# Nanobody design against CO040 protein

The target is CO040 protein, from Tetrapoda.

Target sequence: MLGRVCRPAVSVTAVARAAAVRAHTMPRKEGKEGKGRKTEPPAAAHPAGPVVLDKSGSVLIAVHAKPGSKLNAVTDVTTEAVGVAIAAPPTEGEANAELCLYLSKVLEVRKSEVNLHKGGKSREKVVKISAAITPEVVLEKLKSEASKS

Starting nanobody, numbered sequentially along the chain: QVQLVESGGGLVQAGGSLRLSCAVSGRTSSVKAVGWFRQAPGKEREFVATILLVFDLELYADSVKGRFTISRDTAKNMVFLQMNSLKIEDTALYYCAVSKLYYSETYSKPSVYDYWGQGTQVTVSS

Here is the predicted structure of the unmutated complex.
Amino acid sequence: MLGRVCRPAVSVTAVARAAAVRAHTMPRKEGKEGKGRKTEPPAAAHPAGPVVLDKSGSVLIAVHAKPGSKLNAVTDVTTEAVGVAIAAPPTEGEANAELCLYLSKVLEVRKSEVNLHKGGKSREKVVKISAAITPEVVLEKLKSEASKS
Amino acid sequence: QVQLVESGGGLVQAGGSLRLSCAVSGRTSSVKAVGWFRQAPGKEREFVATILLVFDLELYADSVKGRFTISRDTAKNMVFLQMNSLKIEDTALYYCAVSKLYYSETYSKPSVYDYWGQGTQVTVSS
């Protein structure tokens, strides 16, 4: 109590304030405790993932390319990238063209709507989809394709 | 372990420009987004701009569009915020922040950033 109760109330000062001062601490880690009431949907409406919209409404996909495979496949979908095995000829330009063609089939969009946005000589690539398709549908199709392998 | 050091803040007259820098070190391969936030005394931390690195996608708060530009120097692991046409209400402590994940819609929320710098003060005077 504050004293037993009481006093301290006043002296409560130390007790309460200790918790209050963490100027350096990000207060939200506690996230929101919405635990006391309906919890905020946990990022459910905005999941982390390798597929985003750009400013023009096109969809961008972060791809981790795995060339030199015997067959094309979506190998995995992580929060950081979509792994894609590519049955590539010896030239790098043909591997990039094969990636875009394969993804057009997986996403069921026109070949002309799938272009390599970045990463021509890199295994870390960005593919741009200019079709009328949402990031959620793209991600769903990629995850479905990954489950076949 | 990502470390962030901001620099480039200072005192500037309204209408002027400043360029802030964020040096990113440590496990830089885990860095997916680098953002700038600001906090004026007595106010909540406010989103300014972010860049989603692999996508080269730049995203801005409405209050700074057209005046501020975020950019990066990949070779130096540096991210910059060019601030033009500064207003008195841009006065704040500016923080650089890093996320290890890409968020499609919530990149403006502080809660999605894993590491933060100590901040650099920008003061705009009349």
């Amino acid at each position: 109590m504050l004293g037993r109760v009481c006093r301290p109330a006043v002296s409560v000062t130390a007790v309460a304030r200790a918790a209050a001062v963490r100027a350096h601490t990000m207060p939200r880690k506690e996230g929101k405790e919405g635990k006391g009431r309906k919890t905020e949907p946990p990022a459910a409406a905005h999941p982390a993932g390798p597929v985003v919209l750009d400013k023009s409404g096109s969809v961008l996909i972060a791809v981790h390319a795995k060339p030199g495979s015997k067959l094309n496949a979506v190998t995995d979908v992580t929060t950081e990238a979509v792994g894609v095995a590519i049955a590539a000829p010896p030239t790098e330009g043909e591997a990039n063209a094969e990636l875009c063609l394969y993804l057009s089939k997986v996403l069921e969009v026109r070949k002309s709507e799938v272009n390599l946005h970045k990463g021509g000589k890199s295994r870390e690539k960005v593919v741009k989809i200019s079709a009328a398709i949402t990031p959620e549908v793209v991600l769903e199709k990629l995850k479905s394709e990954a489950s076949k392998s | 372990q990502v470390q962030l050091v901001e620099s480039g803040g200072g005192l500037v007259q309204a209408g002027g420009s400043l360029r802030l820098s964020c040096a990113v070190s440590g496990r830089t391969s885990s860095v997916k987004a680098v953002g700038w936030f600001r906090q004026a005394p007595g106010k909540e931390r406010e989103f300014v701009a972010t860049i989603l690195l692999v996508f080269d996608l730049e995203l801005y708060a409405d209050s700074v569009k057209g005046r501020f530009t975020i950019s990066r120097d990949t070779a130096k692991n540096m991210v910059f915020l060019q601030m033009n046409s500064l207003k008195i209400e841009d006065t704040a402590l500016y923080y650089c922040a890093v996320s290890k994940l890409y968020y499609s819609e919530t990149y403006s929320k502080p809660s999605v950033y894993d590491y933060w710098g100590q901040g650099t003060q920008v003061t705009v005077s009349s």

All structures and binding effects here are computed rather than measured, so however plausible they look, they remain predictions.

## CDR1 and the interface margins

The first variant is A33Q, in the binder's CDR1, where Ala33 has no steady contact with the target. It is a better predicted binder than the starting design and becomes the baseline. Gln33 makes no steady contact either, but the pose shifts, bringing binder Val54 against target Val126 and binder Ser104 against target Val52. The benefit is probably indirect, perhaps through the way the larger side chain supports nearby loops.

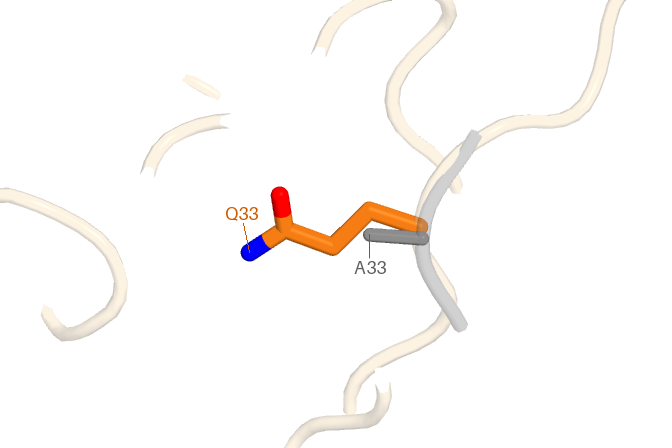
A33Q, with no target residue near enough to draw; in the close-ups, old side chains are gray, new ones orange and target residues blue. Only one of the repeated predictions is pictured each time, with dashes for its possible hydrogen bonds; a bond that most other predictions lack is treated as absent in the text.

L53W/E105G/P110E changes one CDR2 residue and two in CDR3, none of which steadily touches the target in the baseline. Computed binding goes down, and the mutations are dropped. In the shifted pose, Gly105 only grazes target His46, while Trp53 and Glu110 find no steady partner. The contacts do not explain the decline, though swapping a proline out and a glycine in could loosen CDR3.

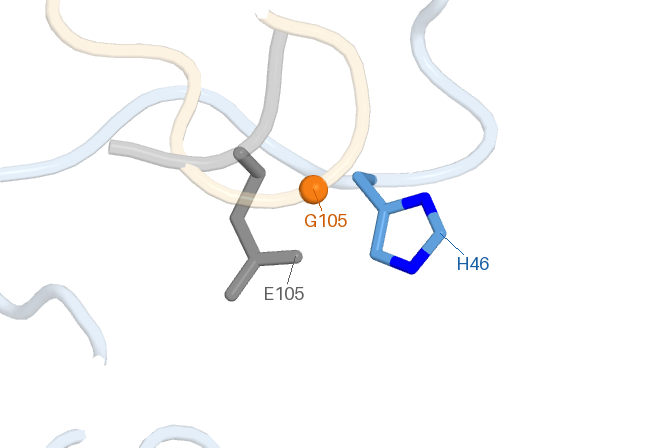
E105G beside target His46.

## The loops along the target's strands

F55Y adds a hydroxyl to the binder's Phe55, a CDR2 residue that rests against target Val52, Leu60, Ile61, Ala62 and Val126. The variant is far inferior by the score and is discarded. It cannot be placed on the target with confidence. A likely reason is that this nonpolar patch offers the hydroxyl neither room nor a hydrogen-bond partner.

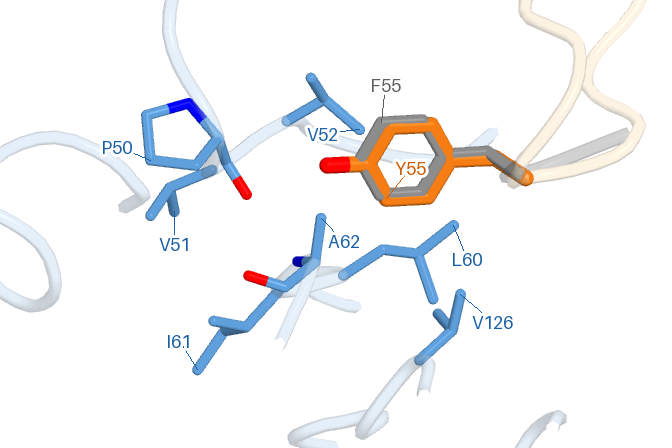
F55Y laid onto the baseline pose, among target Pro50, Val52, Leu60, Ile61, Ala62 and Val126.

Y102L alters a CDR3 residue whose backbone hydrogen-bonds to the backbone of target Gly49. Computed binding is about the same, so Tyr102 stays. Leu102 keeps the bond, although the pose shifts and binder Val54 leaves target Val126. A main-chain bond does not call for an aromatic side chain, which probably explains the tolerance.

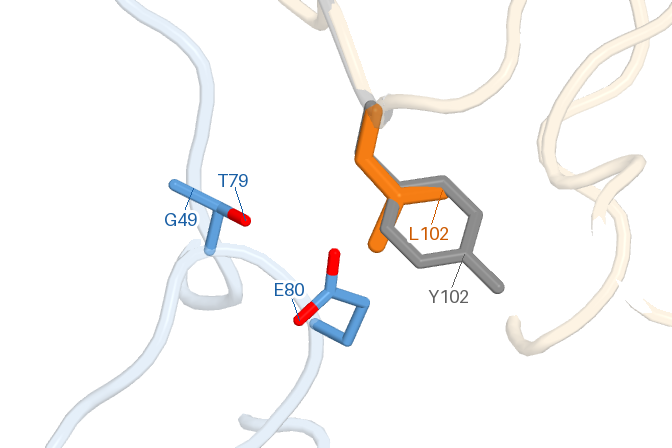
Y102L near target Gly49, Thr79 and Glu80, with the old binder laid onto the new pose.

F55W puts a larger ring system in place of binder Phe55, on the patch formed by target Val52, Leu60, Ile61, Ala62 and Val126. This is a much poorer predicted binder, and the baseline stands. Trp55 reaches target Pro50 but loses Ile61, and binder Val54 comes off target Val126. CDR3 slips too: the backbone bond of Tyr102 moves from target Gly49 to Ala48, Leu101 trades target Ala48 for Pro47, and Tyr103 picks up target Ala45. Tryptophan seems too bulky to fit without displacing the rest of the interface.

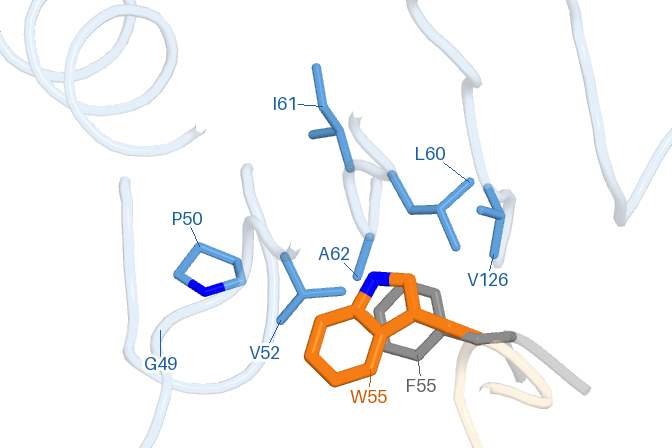
F55W with target Gly49, Pro50, Val52, Leu60, Ile61, Ala62 and Val126.

L52P replaces the binder's Leu52, a CDR2 residue that only brushes the target's Val52. Computed binding falls sharply, and leucine is retained. No reliable pose emerges. So light a contact hardly accounts for the loss; more plausibly, proline's constrained backbone and missing amide hydrogen distort the loop that presents Phe55.

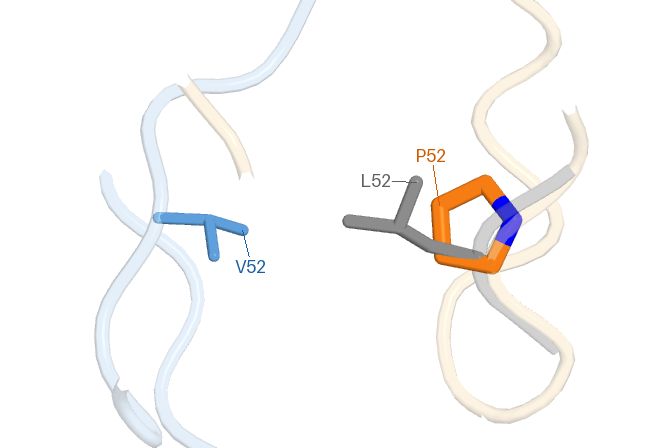
L52P laid onto the baseline pose, next to target Val52.

L57K brings a positive charge to CDR2, where binder Leu57 lies against target Asp54. By the score it is far inferior, and it is not carried forward. The model finds no dependable placement. Although lysine might pair with Asp54, target Lys55 is also close, and the site may depend more on leucine's compact, nonpolar shape than on charge.

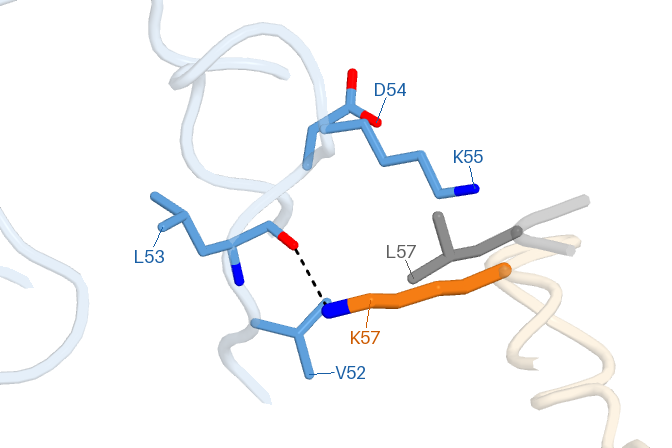
L57K near target Val52, Leu53, Asp54 and Lys55.

## CDR3 and CDR2 across the interface

T106Y enlarges a CDR3 residue, Thr106, that makes only glancing contact with target His46. The variant is neither a better nor a poorer predicted binder to any clear degree, so the baseline is unchanged. Tyr106 lies against target His46 and Pro47, while the pose shifts and binder Val54 loses target Val126. Added packing in one place may be offset elsewhere.

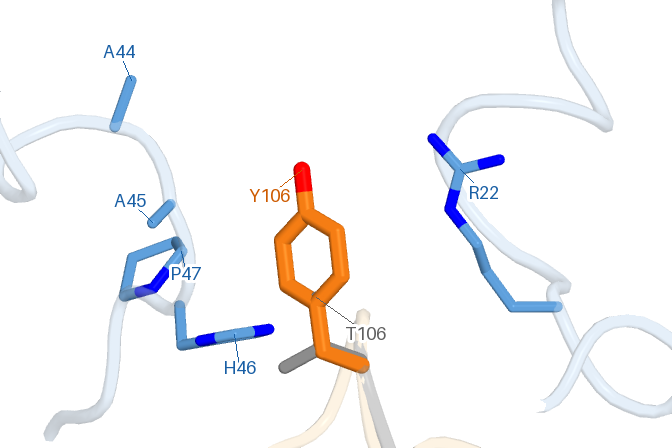
T106Y by target Ala44, Ala45, His46 and Pro47, with the old binder laid onto the new pose.

F55M/D56Y/E58V rewrites much of CDR2. Binder Phe55 covers the target's nonpolar patch, Asp56 packs against target Lys118 and forms a salt bridge with it, and Glu58 lightly touches target Lys55. Computed binding drops steeply, and all three mutations are set aside. The pose becomes uncertain. Losing the ring, the salt bridge or an acidic side chain near target Lys55 could each contribute, and this variant cannot separate them.

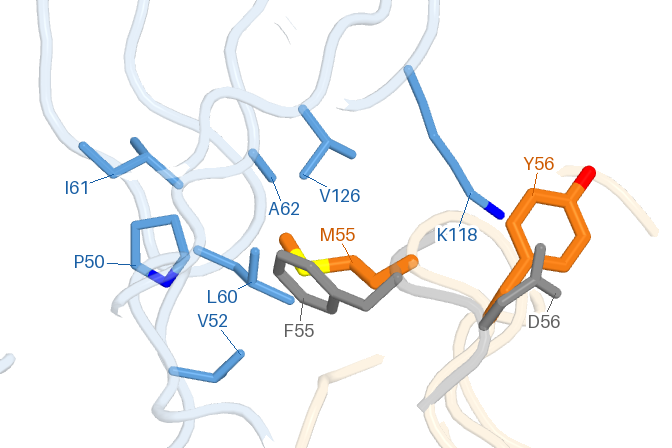
F55M and D56Y laid onto the baseline pose, with target Val52, Leu60, Ile61, Ala62, Lys118 and Val126.

E58P/S99G/L101V spans two loops. In CDR2, Glu58 skims target Lys55; in CDR3, Ser99 has no steady contact and Leu101 leans on target Ala48. The result is a far poorer predicted binder, which is not kept. It has no convincing pose. Proline and glycine may disturb the loops, and the shorter valine may fall short of Ala48, but no single cause is isolated.

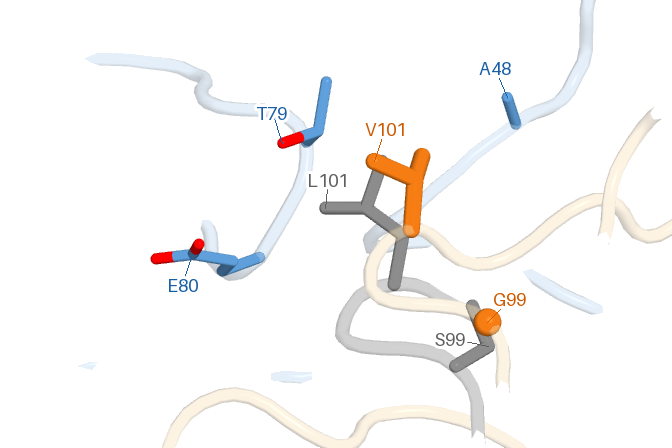
L101V and S99G near target Ala48, Thr79 and Glu80.

F55L/L57W/Y102V changes three contacting residues of the binder: Phe55 on the nonpolar patch, Leu57 on target Asp54, and Tyr102 with its backbone bond to target Gly49. The combination is greatly inferior by the score, and the baseline holds. The complex cannot be modelled with confidence. Positions 55 and 57 are the stronger suspects, given their sensitivity to single mutations, although valine at 102 has not been tested alone.

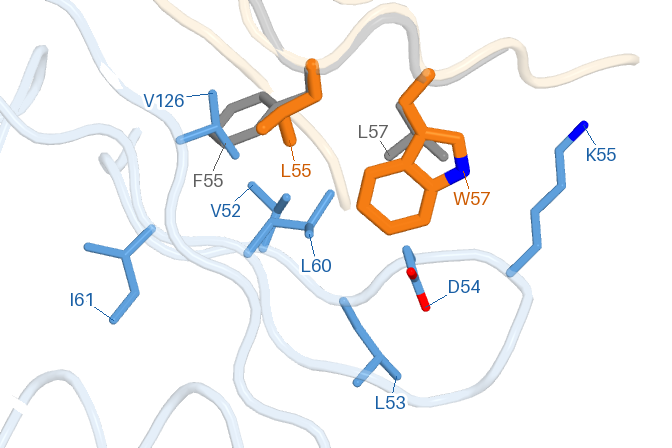
F55L and L57W laid onto the baseline pose, with target Val52, Asp54, Lys55, Leu60, Ile61 and Val126.

## CDR3 around target His46

S104G/E105Y/K109Q lies wholly in CDR3. Binder Ser104 sits against target Val52, while Glu105 and Lys109 have no steady partners. Computed binding goes up, making this the new baseline. Tyr105 packs against target His46, Pro135 and Glu136 and hydrogen-bonds to Glu136. Gly104 now only grazes target Val52, Gln109 brushes target Ala43, and the shifted pose separates binder Val54 from target Val126.

Tyrosine plausibly suits this helical spot because its ring can lie on proline while its hydroxyl can donate a hydrogen bond. It also replaces a negative charge that, in the starting design, lies close to target Glu136. Still, the gain belongs to the three mutations together.

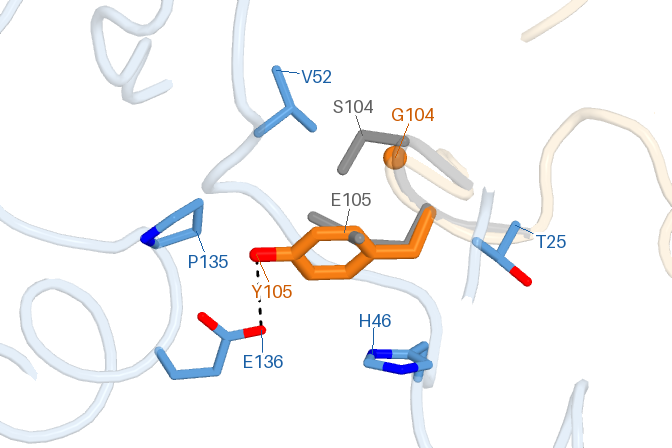
E105Y and S104G with target His46, Val52, Pro135 and Glu136, the old binder laid onto the new pose.

Y103K replaces the CDR3 tyrosine that rests on target Pro47 and Ala48. The variant is a much poorer predicted binder, so Tyr103 remains. No trustworthy pose is found. A flexible, charged lysine is probably a weak substitute for a flat ring on these small nonpolar residues.

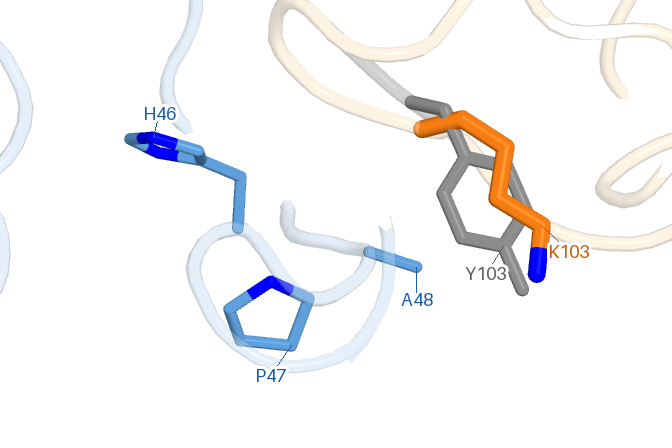
Y103K laid onto the baseline pose, beside target His46, Pro47 and Ala48.

F55I/Y103W/S108H changes binder Phe55 on the nonpolar patch, Tyr103 on target Pro47 and Ala48, and Ser108, a CDR3 residue without steady contact. Computed binding goes down by a wide margin, and none of the mutations is adopted. The binder's placement is unresolved. Isoleucine may fill the patch poorly, but the combination leaves open whether Trp103 or His108 would be tolerated alone.

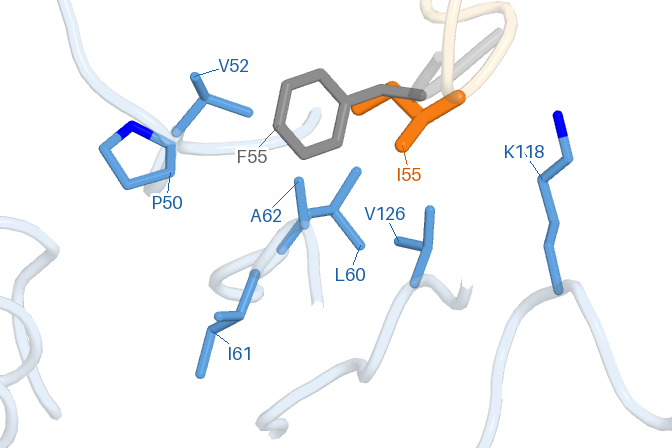
F55I laid onto the baseline pose, among target Pro50, Val52, Leu60, Ile61, Ala62 and Val126.

S111E lengthens and charges a CDR3 side chain, Ser111, that has no steady hold on the target. The variant is superior by the score and takes over as the baseline. Glu111 packs against target His46 and hydrogen-bonds to it. As the pose shifts, binder Tyr103 also packs on His46, Thr106 hydrogen-bonds to it, and Leu57 meets target Lys55. Glutamate likely reaches a partner that serine cannot, helping CDR3 settle around the histidine.

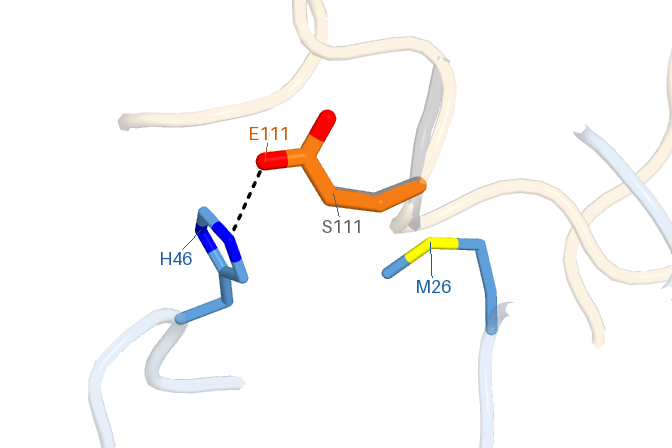
S111E near target Met26 and His46, with the old binder laid onto the new pose.

Y113D exchanges an aromatic CDR3 residue for a small acidic one, at a position with no steady target contact. This proves a far poorer predicted binder and is left behind. It yields no credible pose. Target contacts do not explain this; Tyr113 may instead brace CDR3 against the body of the nanobody.

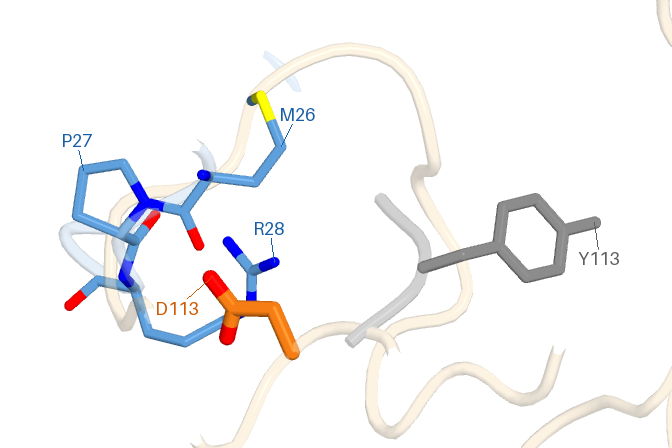
Y113D laid onto the baseline pose, near target Met26, Pro27 and Arg28.

## Beside target Asp54 and Gly49

L57H places a polar ring in CDR2, where binder Leu57 now lies against both Asp54 and Lys55 of the target. Computed binding declines heavily, and Leu57 is kept. His57 preserves both contacts and adds a hydrogen bond to the backbone of target Leu53, while the shifted pose brings binder Leu52 onto target Val52. These contacts do not account for the loss. Taken with L57K, the result suggests that a polar side chain is costly here even when it finds a partner.

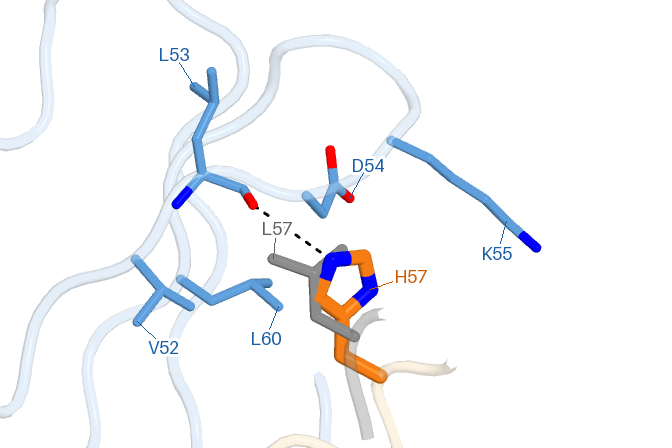
L57H with target Val52, Leu53, Asp54, Lys55 and Leu60.

Y102F removes the hydroxyl from binder Tyr102, the CDR3 residue bonded through its backbone to target Gly49. The variant is roughly equal by the score and does not replace the baseline. Phe102 keeps the bond and packs against Gly49, while a shift in pose takes binder Leu57 off target Lys55. As with Y102L, the main chain appears to matter more than the side chain.

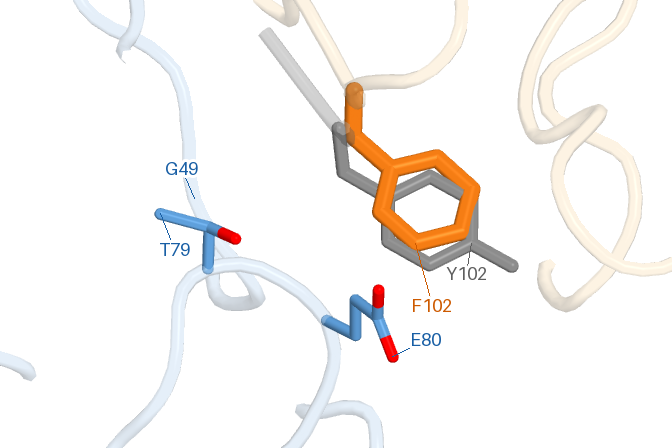
Y102F near target Gly49, Thr79 and Glu80.

## The whole interface

The best design overall carries A33Q/S104G/E105Y/K109Q/S111E. It is a far better predicted binder than the starting nanobody, and its interface is modelled with confidence.

Final sequence: QVQLVESGGGLVQAGGSLRLSCAVSGRTSSVKQVGWFRQAPGKEREFVATILLVFDLELYADSVKGRFTISRDTAKNMVFLQMNSLKIEDTALYYCAVSKLYYGYTYSQPEVYDYWGQGTQVTVSS

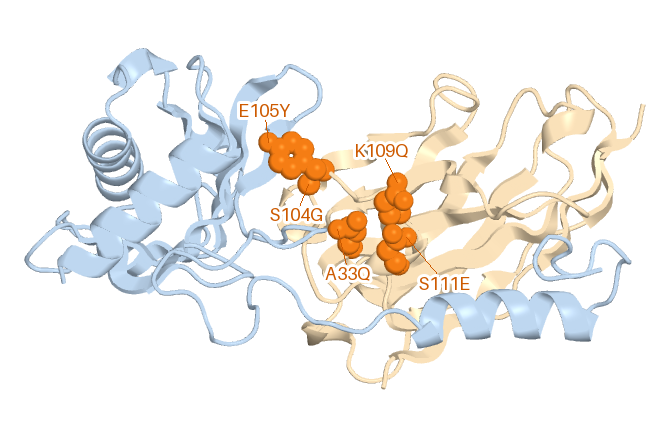
The final complex, with the target pale blue, the binder pale orange and the side chains that differ from the start as orange spheres.

In CDR2, the predictions favor phenylalanine at position 55, covering target Pro50, Val52, Leu60, Ile61, Ala62 and Val126. Tyrosine and tryptophan both fare much worse, as does every combination with methionine, leucine or isoleucine there. Position 57 favors leucine over lysine or histidine against target Asp54 and Lys55. Asp56 supplies a salt bridge to target Lys118, though its value is not tested alone.

In CDR3, the predictions favor tyrosine over lysine at 103, on target His46, Pro47 and Ala48, and glutamate at 111 to hydrogen-bond with His46. Binder Thr106, Gln109 and Val112 also gather around that histidine, Leu101 rests on target Ala48, and Tyr105, gained as part of a combination, reaches target Pro135 and Glu136. Position 102 holds its backbone bond to target Gly49 with tyrosine, phenylalanine or leucine. In CDR1, Lys32 packs against target Glu80.

Binder residues with little or no target contact matter as well. The predictions favor glutamine over alanine at 33, and they argue against proline at 52 and aspartate at 113, probably because these positions shape the loops that do the binding.